Q: The target is a subtilisin inhibitor domain-containing protein from Couchioplanes caeruleus: MGTGVLAATAAPAVAAPAAASSTLALMVHDQTGAEPRMALLTCQPAGGAHPQAAGACTAVATVNGHLGVLDLNPNGACTREYQPVTASALGYWEGRPVRYSETFSNRCEMLRQTGPIFDF

The starting binder is a nanobody: QVQLVETGGGLVQAGGSLRLSCAASGNTSSIFLMGWFRQAPGKQRELVAAINNGGVTDYADSVKGRFTISRDNTKGSVYLQMNSLKPEDTAVYYCAALDRGYRGIGFSYWGRGTQVTVSS

Predicted structure:
């Protein structure tokens, strides 16, 4: 007669963290490449295709996924060469959608501001 | 293995509309991101629009408000509705997909492209 207690499966919220809690598709496009370079970054735990995943995850965490406010090395020096490069991210940080794109005057400026995140 | 096939390209007058389709076949269950790129003669390939597996979208500034990317999760197809077309939208349009497990730099799969020509 008991139709009724399968609702107890609400406890599967505990089946928790098998999925990555943050996943970002990161892209770098400069004027010299035929196609953008793309790396998948996963965090908590760090992984994906990113060659510096742990450092990249730490950097994104310092700004809580708000990549537009990054300036990790504000006193760093770069050439004044104009070779524009665009960095972008599309995905999720701790469940929140992330949509980011910024064009830098050159790769040195991109790396100075974003550190390991777009260093691939 | 995934195969991507673009359809819907053609010749259209400025101000007109086209709808591109990208059919994905094979084992598509791990695709995290799909997108549309375009390459005009003498130019670098550029991102036009992207959509992830949860429906979060992003667009190049040059197409915002005119183009809409969408996804049919049942079929695994991705569409690009292109309205208010301009001659500068003339390009070969490519579909691309990023597999969640891909460990290389770049997109996992590319289509062969479809030509879009916008005449004045």
């Amino acid at each position: 007669m008991g139709t009724g207690v399968l609702a107890a499966t609400a406890a599967p919220a505990v089946a928790a963290p098998a999925a990555a809690s943050s996943t970002l598709a990161l892209m770098v496009h400069d004027q010299t490449g035929a196609e953008p370079r793309m790396a998948l970054l996963t965090c908590q735990p760090a992984g994906g295709a990113h060659p510096q995943a742990a450092g990249a995850c730490t950097a994104v965490a310092t700004v809580n996924g708000h990549l537009g406010v990054l300036d990790l090395n504000p006193n760093g020096a770069c050439t004044r060469e104009y070779q524009p490069v665009t960095a972008s991210a599309l995905g999720y940080w701790e469940g929140r959608p992330v949509r980011y794109s910024e064009t830098f005057s050159n790769r040195c400026e991109m790396l100075r501001q974003t550190g390991p995140i777009f260093d691939f | 293995q995934v195969q991507l096939v673009e359809t819907g390209g053609g010749l259209v007058q400025a101000g007109g509309s086209l709808r591109l389709s990208c059919a994905a076949s094979g084992n598509t269950s791990s695709i995290f991101l799909m997108g549309w790129f375009r390459q005009a003669p003498g130019k670098q390939r550029e991102l036009v629009a992207a959509i992830n597996n949860g429906g979060v979208t992003d667009y190049a500034d040059s197409v915002k408000g005119r183009f809409t990317i969408s996804r049919d999760n049942t079929k695994g197809s991705v569409y690009l509705q292109m309205n208010s077309l301009k001659p500068e939208d003339t390009a070969v349009y490519y579909c691309a997909a990023l597999d969640r497990g891909y460990r290389g730099i770049g997109f996992s799969y590319w289509g062969r492209g479809t030509q879009v020509t916008v005449s004045s």

How does it sit, with each chain numbered sequentially?

A: Every structure and binding outcome here is a computational prediction, not a measurement. The binder's CDR1 and CDR2 lie around target Leu90 and Tyr92, while CDR3 covers the target strand from Arg37 to Leu40. In the framework, Gln44 hydrogen bonds to a target loop and Arg45 forms a salt bridge with target Glu35.

Q: Would you expect F32Y, in CDR1, to destabilise the complex?

A: Yes, likely severely. Binder Phe32 nestles among target Thr23, Ala25, Leu40, Gly91 and Tyr92, whereas the mutant has no reliable pose. Burying a hydroxyl in that largely nonpolar patch may be costly.

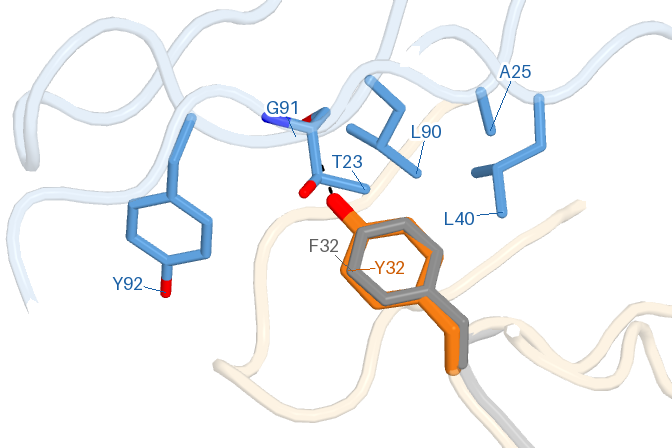
F32Y near target Thr23, Leu40 and Tyr92, with the old side chain gray, the new one orange and target residues blue. In every panel, a dashed line is a polar contact in that particular model; the text follows the consensus of the predictions, so the two can differ.

Q: Would V56T, in CDR2, strengthen the grip?

A: No, the predicted grip weakens. Binder Val56 rests against target Leu90 and Pro97. The mutant's placement is uncertain, but threonine is similar in shape, so its polarity is the likely problem.

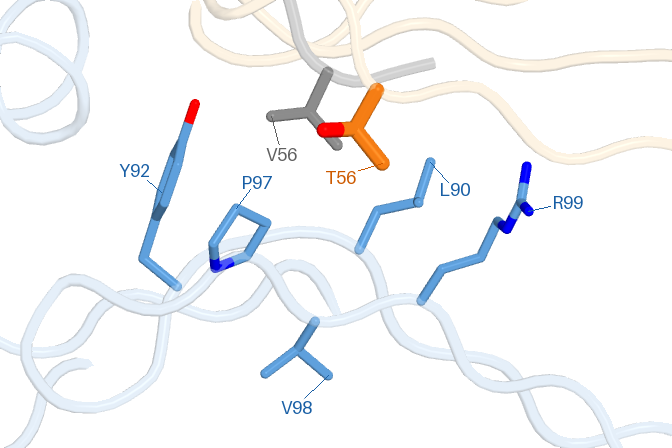
V56T near target Leu90, Pro97 and Arg99.

Q: Sort G54Y, in CDR2: stronger binder, weaker binder or no change?

A: Much weaker, by prediction. Binder Gly54 only grazes target Tyr92, and the mutant cannot be placed confidently. A large ring may crowd this turn or alter its shape.

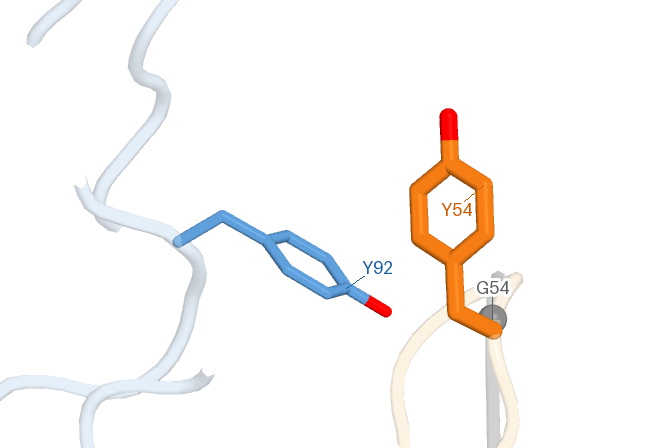
G54Y laid onto the earlier pose, beside target Tyr92.

Q: Would L98Y, G104F and I105F together, all in CDR3, destabilise the complex?

A: Yes, a large loss is predicted. Binder Leu98 contacts target Met38 and Leu40, binder Ile105 meets target Arg37 and Ala39, and binder Gly104 hardly engages. Three new rings may not fit, but there is no dependable pose and no way to blame one mutation.

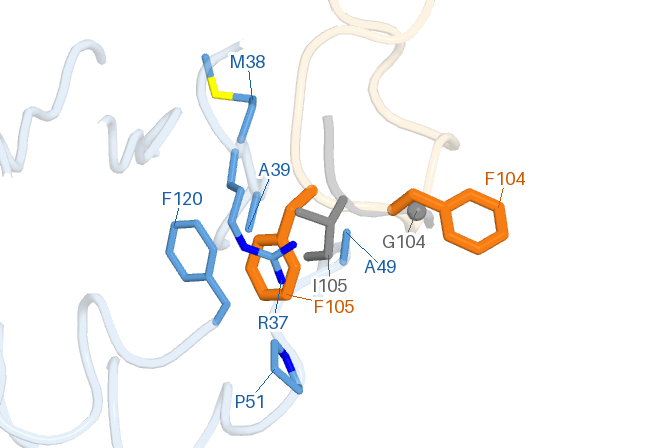
I105F and G104F laid onto the earlier pose, near target Arg37, Met38 and Ala49.

Q: Would G54I, G55L and D58Q, in CDR2, tighten the hold?

A: Yes, predicted binding strengthens, and this mutant replaces the start as the incumbent, the design to build on. Binder Asp58 lay against target Leu90 and Arg99; glutamine keeps the Leu90 contact and hydrogen bonds to target Ser88 and the Tyr100 backbone. Binder Ile54 leans on target Tyr92, binder Asn52 loses its hold on that ring, and binder Leu55 finds no lasting partner. This mutant alone cannot apportion the credit.

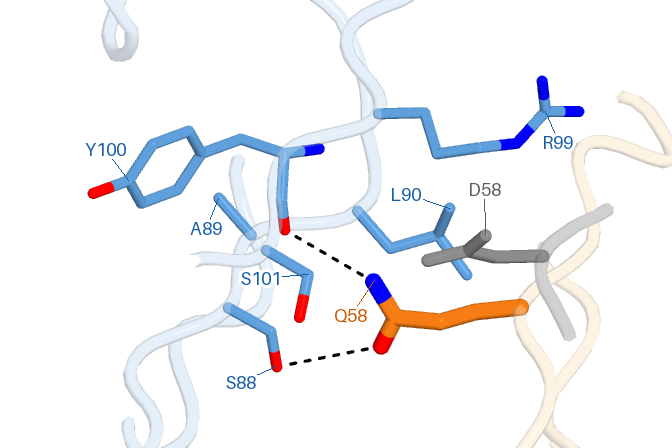
D58Q near target Ser88, Leu90, Arg99 and Tyr100.

Q: Is G106I, in CDR3, stronger, weaker or unchanged?

A: Far weaker, as modelled. Binder Gly106 makes a backbone-to-backbone hydrogen bond with target Met38. The mutant has no convincing pose; perhaps isoleucine is too bulky for so close an approach.

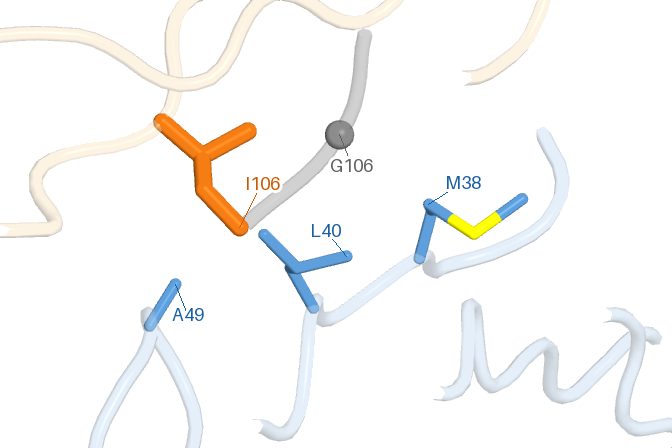
G106I laid onto the earlier pose, near target Met38, Leu40 and Ala49.

Q: Would you expect F32L, N52T and R103D, one in each CDR, to destabilise the complex?

A: Yes, likely by a lot. Binder Leu32 merely brushes target Thr23 and Leu40, where phenylalanine packed closely. Binder Asp103 loses arginine's hydrogen bond to the target Gly48 backbone, while binder Thr52 touches target Leu90 as asparagine did. The lost contacts suggest F32L or R103D, without separating them.

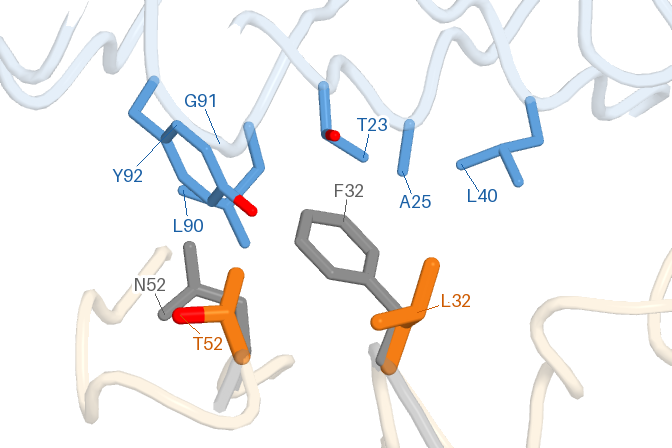
F32L and N52T near target Thr23, Leu40, Leu90 and Tyr92.

Q: Would I51W in CDR2, with R103L and G106L in CDR3, strengthen the grip?

A: No, the computed grip is much weaker. Binder Ile51 scarcely reaches target Leu90, while binder Arg103 and Gly106 bond to the target backbone at Gly48 and Met38, respectively. Added bulk or the loss of arginine's bond could matter, but the mutant's pose is too uncertain to tell.

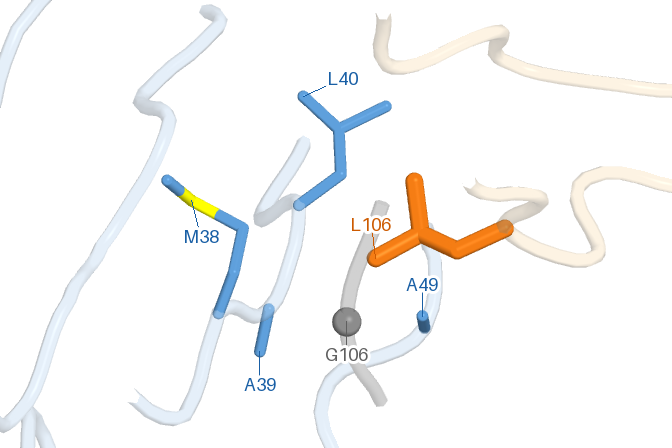
G106L laid onto the earlier pose, near target Met38, Ala39 and Leu40.

Q: Which bin takes F32R: stronger, weaker or no change?

A: Weaker, by a wide predicted margin. The binder gives up the ring that fits against target Thr23, Ala25, Leu40 and Tyr92, and no trustworthy pose emerges. A charge probably suits this patch poorly.

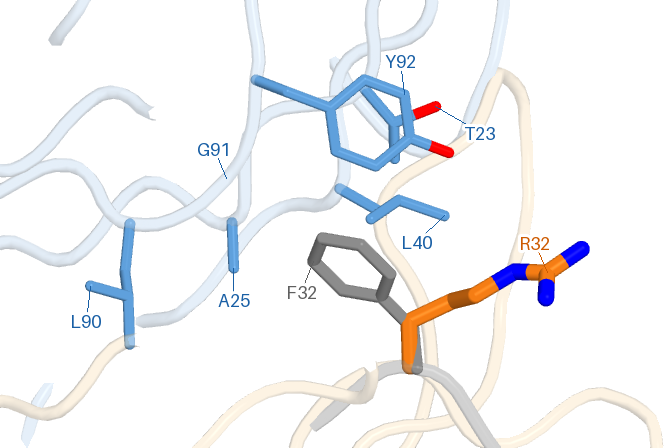
F32R laid onto the earlier pose, near target Ala25, Leu40 and Tyr92.

Q: Would the reversion Q58D destabilise the complex?

A: Yes, it is likely destabilised. Binder Asp58 lies against target Leu90 and Arg99 but lacks glutamine's hydrogen bonds to target Ser88 and Tyr100. A longer side chain that can donate hydrogen bonds seems more useful than a negative charge near that arginine.

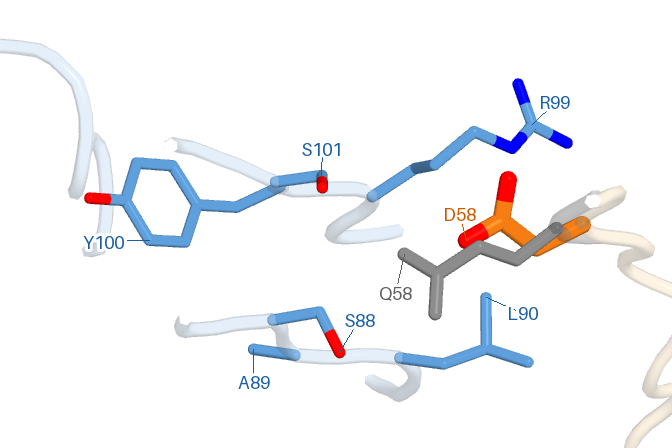
Q58D near target Ser88, Arg99 and Tyr100.

Q: Would the reversion I54G strengthen binding?

A: Yes, predicted binding improves, making this the incumbent. Binder position 54 trades packing against target Tyr92 for a backbone hydrogen bond to it, and binder Asn52 regains contact with the ring. Glycine may permit a turn that isoleucine and tyrosine hinder.

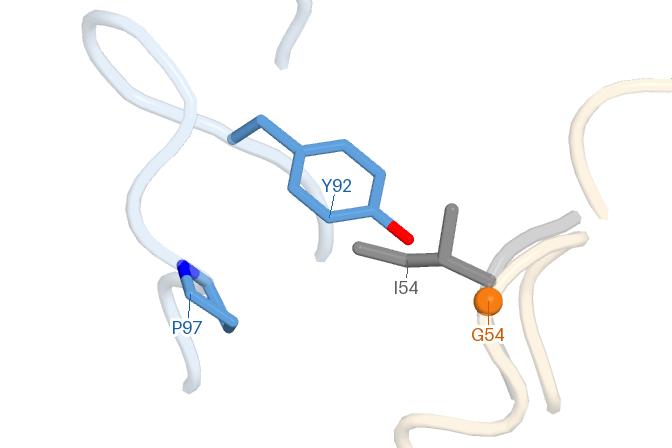
I54G near target Tyr92 and Pro97.

Q: On this incumbent, is Q58D stronger, weaker or unchanged?

A: Much weaker, the prediction says. The same hydrogen bonds to target Ser88 and the Tyr100 backbone disappear, so glutamine is favored in both backgrounds.

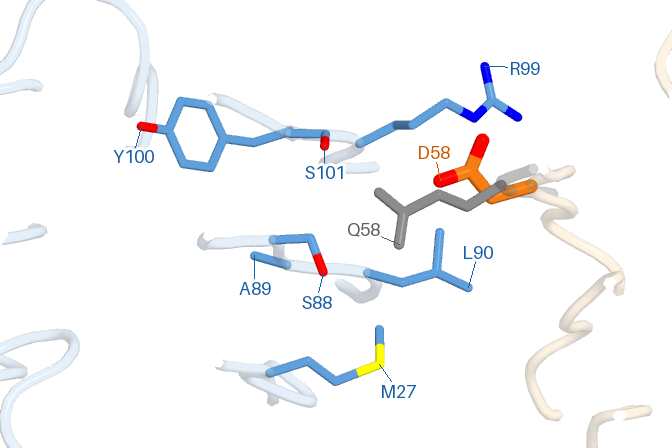
Q58D near target Met27, Ser88, Leu90 and Tyr100.

Q: Would you expect I105M, in CDR3, to destabilise the complex?

A: Yes, stability likely falls. Binder Ile105 contacts target Arg37 and Ala39; methionine keeps Ala39 but exchanges Arg37 for target Phe120. The branched, less flexible isoleucine may fit the strand better.

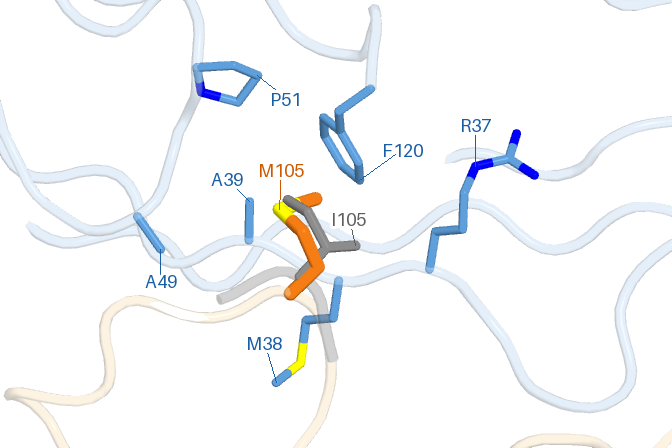
I105M near target Arg37, Ala39 and Phe120.

Q: Would G106T strengthen the grip?

A: No, predicted binding stays roughly where it was, and the incumbent keeps glycine. The backbone bond to target Met38 survives. Binder Arg100 gains contact with target Leu40, while binder Ile105 gains a backbone bond to target Met38 and loses target Ala39. Threonine seems to fit where the larger, greasier isoleucine does not.

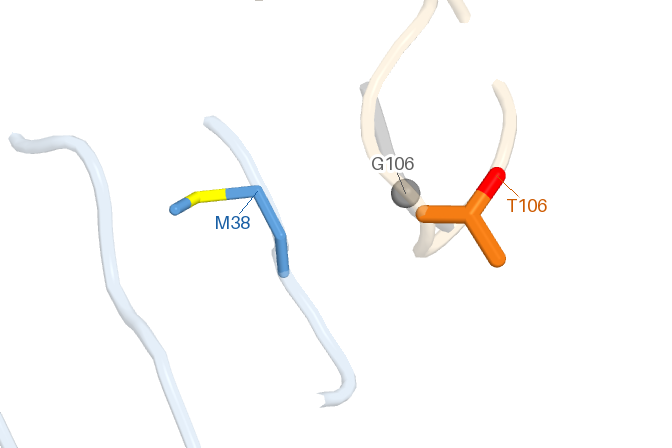
G106T beside target Met38.

Q: Sort F32H: stronger, weaker or no change?

A: Far weaker, as computed. Binder Phe32's contacts, including target Leu40 and Tyr92, give way to an unresolved pose. Histidine is aromatic but smaller and more polar, so a ring alone appears insufficient.

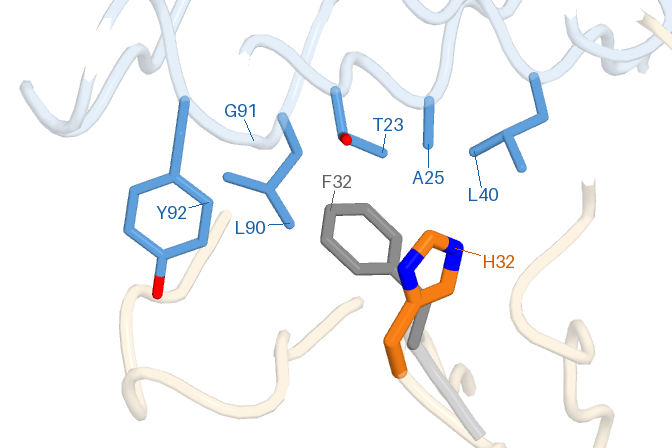
F32H laid onto the earlier pose, near target Thr23, Leu40 and Tyr92.

Q: Would N52T alone destabilise the complex?

A: No, the complex is likely stabilised greatly, and this becomes the incumbent. Binder Asn52 only rested on target Tyr92; threonine also hydrogen bonds to it and reaches target Leu90, plausibly because it offers both a hydroxyl and a methyl. Among other shifts, binder Val56 moves from target Leu90 to Tyr92, the binder Arg45 backbone bonds to target His29, and binder Gln58 releases target Ser88. The earlier triple containing N52T thus probably suffered from its other mutations.

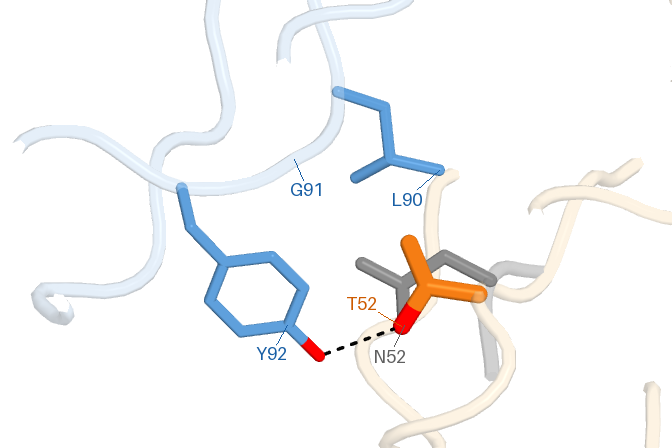
N52T near target Leu90, Gly91 and Tyr92.

Q: Which design is best overall?

A: The one carrying N52T, G55L and D58Q, which has a confidently modelled interface and is predicted to bind far better than the start: QVQLVETGGGLVQAGGSLRLSCAASGNTSSIFLMGWFRQAPGKQRELVAAITNGLVTQYADSVKGRFTISRDNTKGSVYLQMNSLKPEDTAVYYCAALDRGYRGIGFSYWGRGTQVTVSS

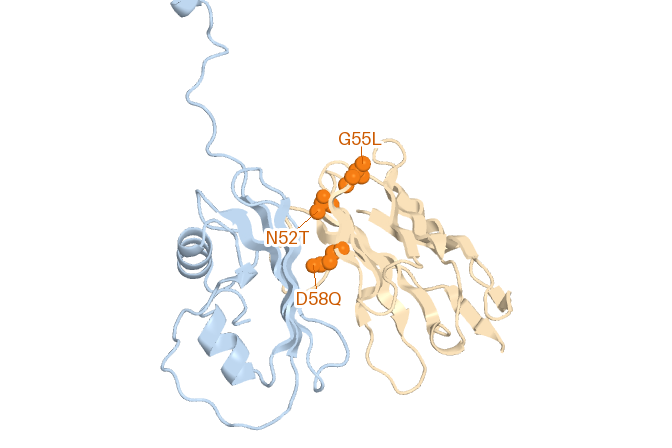
The final complex, with the target pale blue, the binder pale orange and the side chains changed by N52T, G55L and D58Q as orange spheres.

Q: What does this target want from a binder?

A: The predictions favor a nonpolar ring, Phe32, against target Leu40 and Tyr92. In CDR2 they favor Thr52 for packing and bonding at target Leu90 and Tyr92, flexible Gly54, nonpolar Val56, and Gln58, whose hydrogen bonds now reach the target backbone at Ala89 and Tyr100. Binder Leu55 is carried along with no demonstrated benefit. In CDR3 they favor branched Ile105 and glycine or threonine at 106, preserving the backbone bond to target Met38. Framework Gln44 and Arg45 supply polar contacts, though neither is varied.

They disfavor polar or charged replacements at binder position 32, bulk at 54, threonine at 56, aspartate at 58, methionine at 105, a large hydrophobic side chain at 106, and several new rings in CDR3 at once.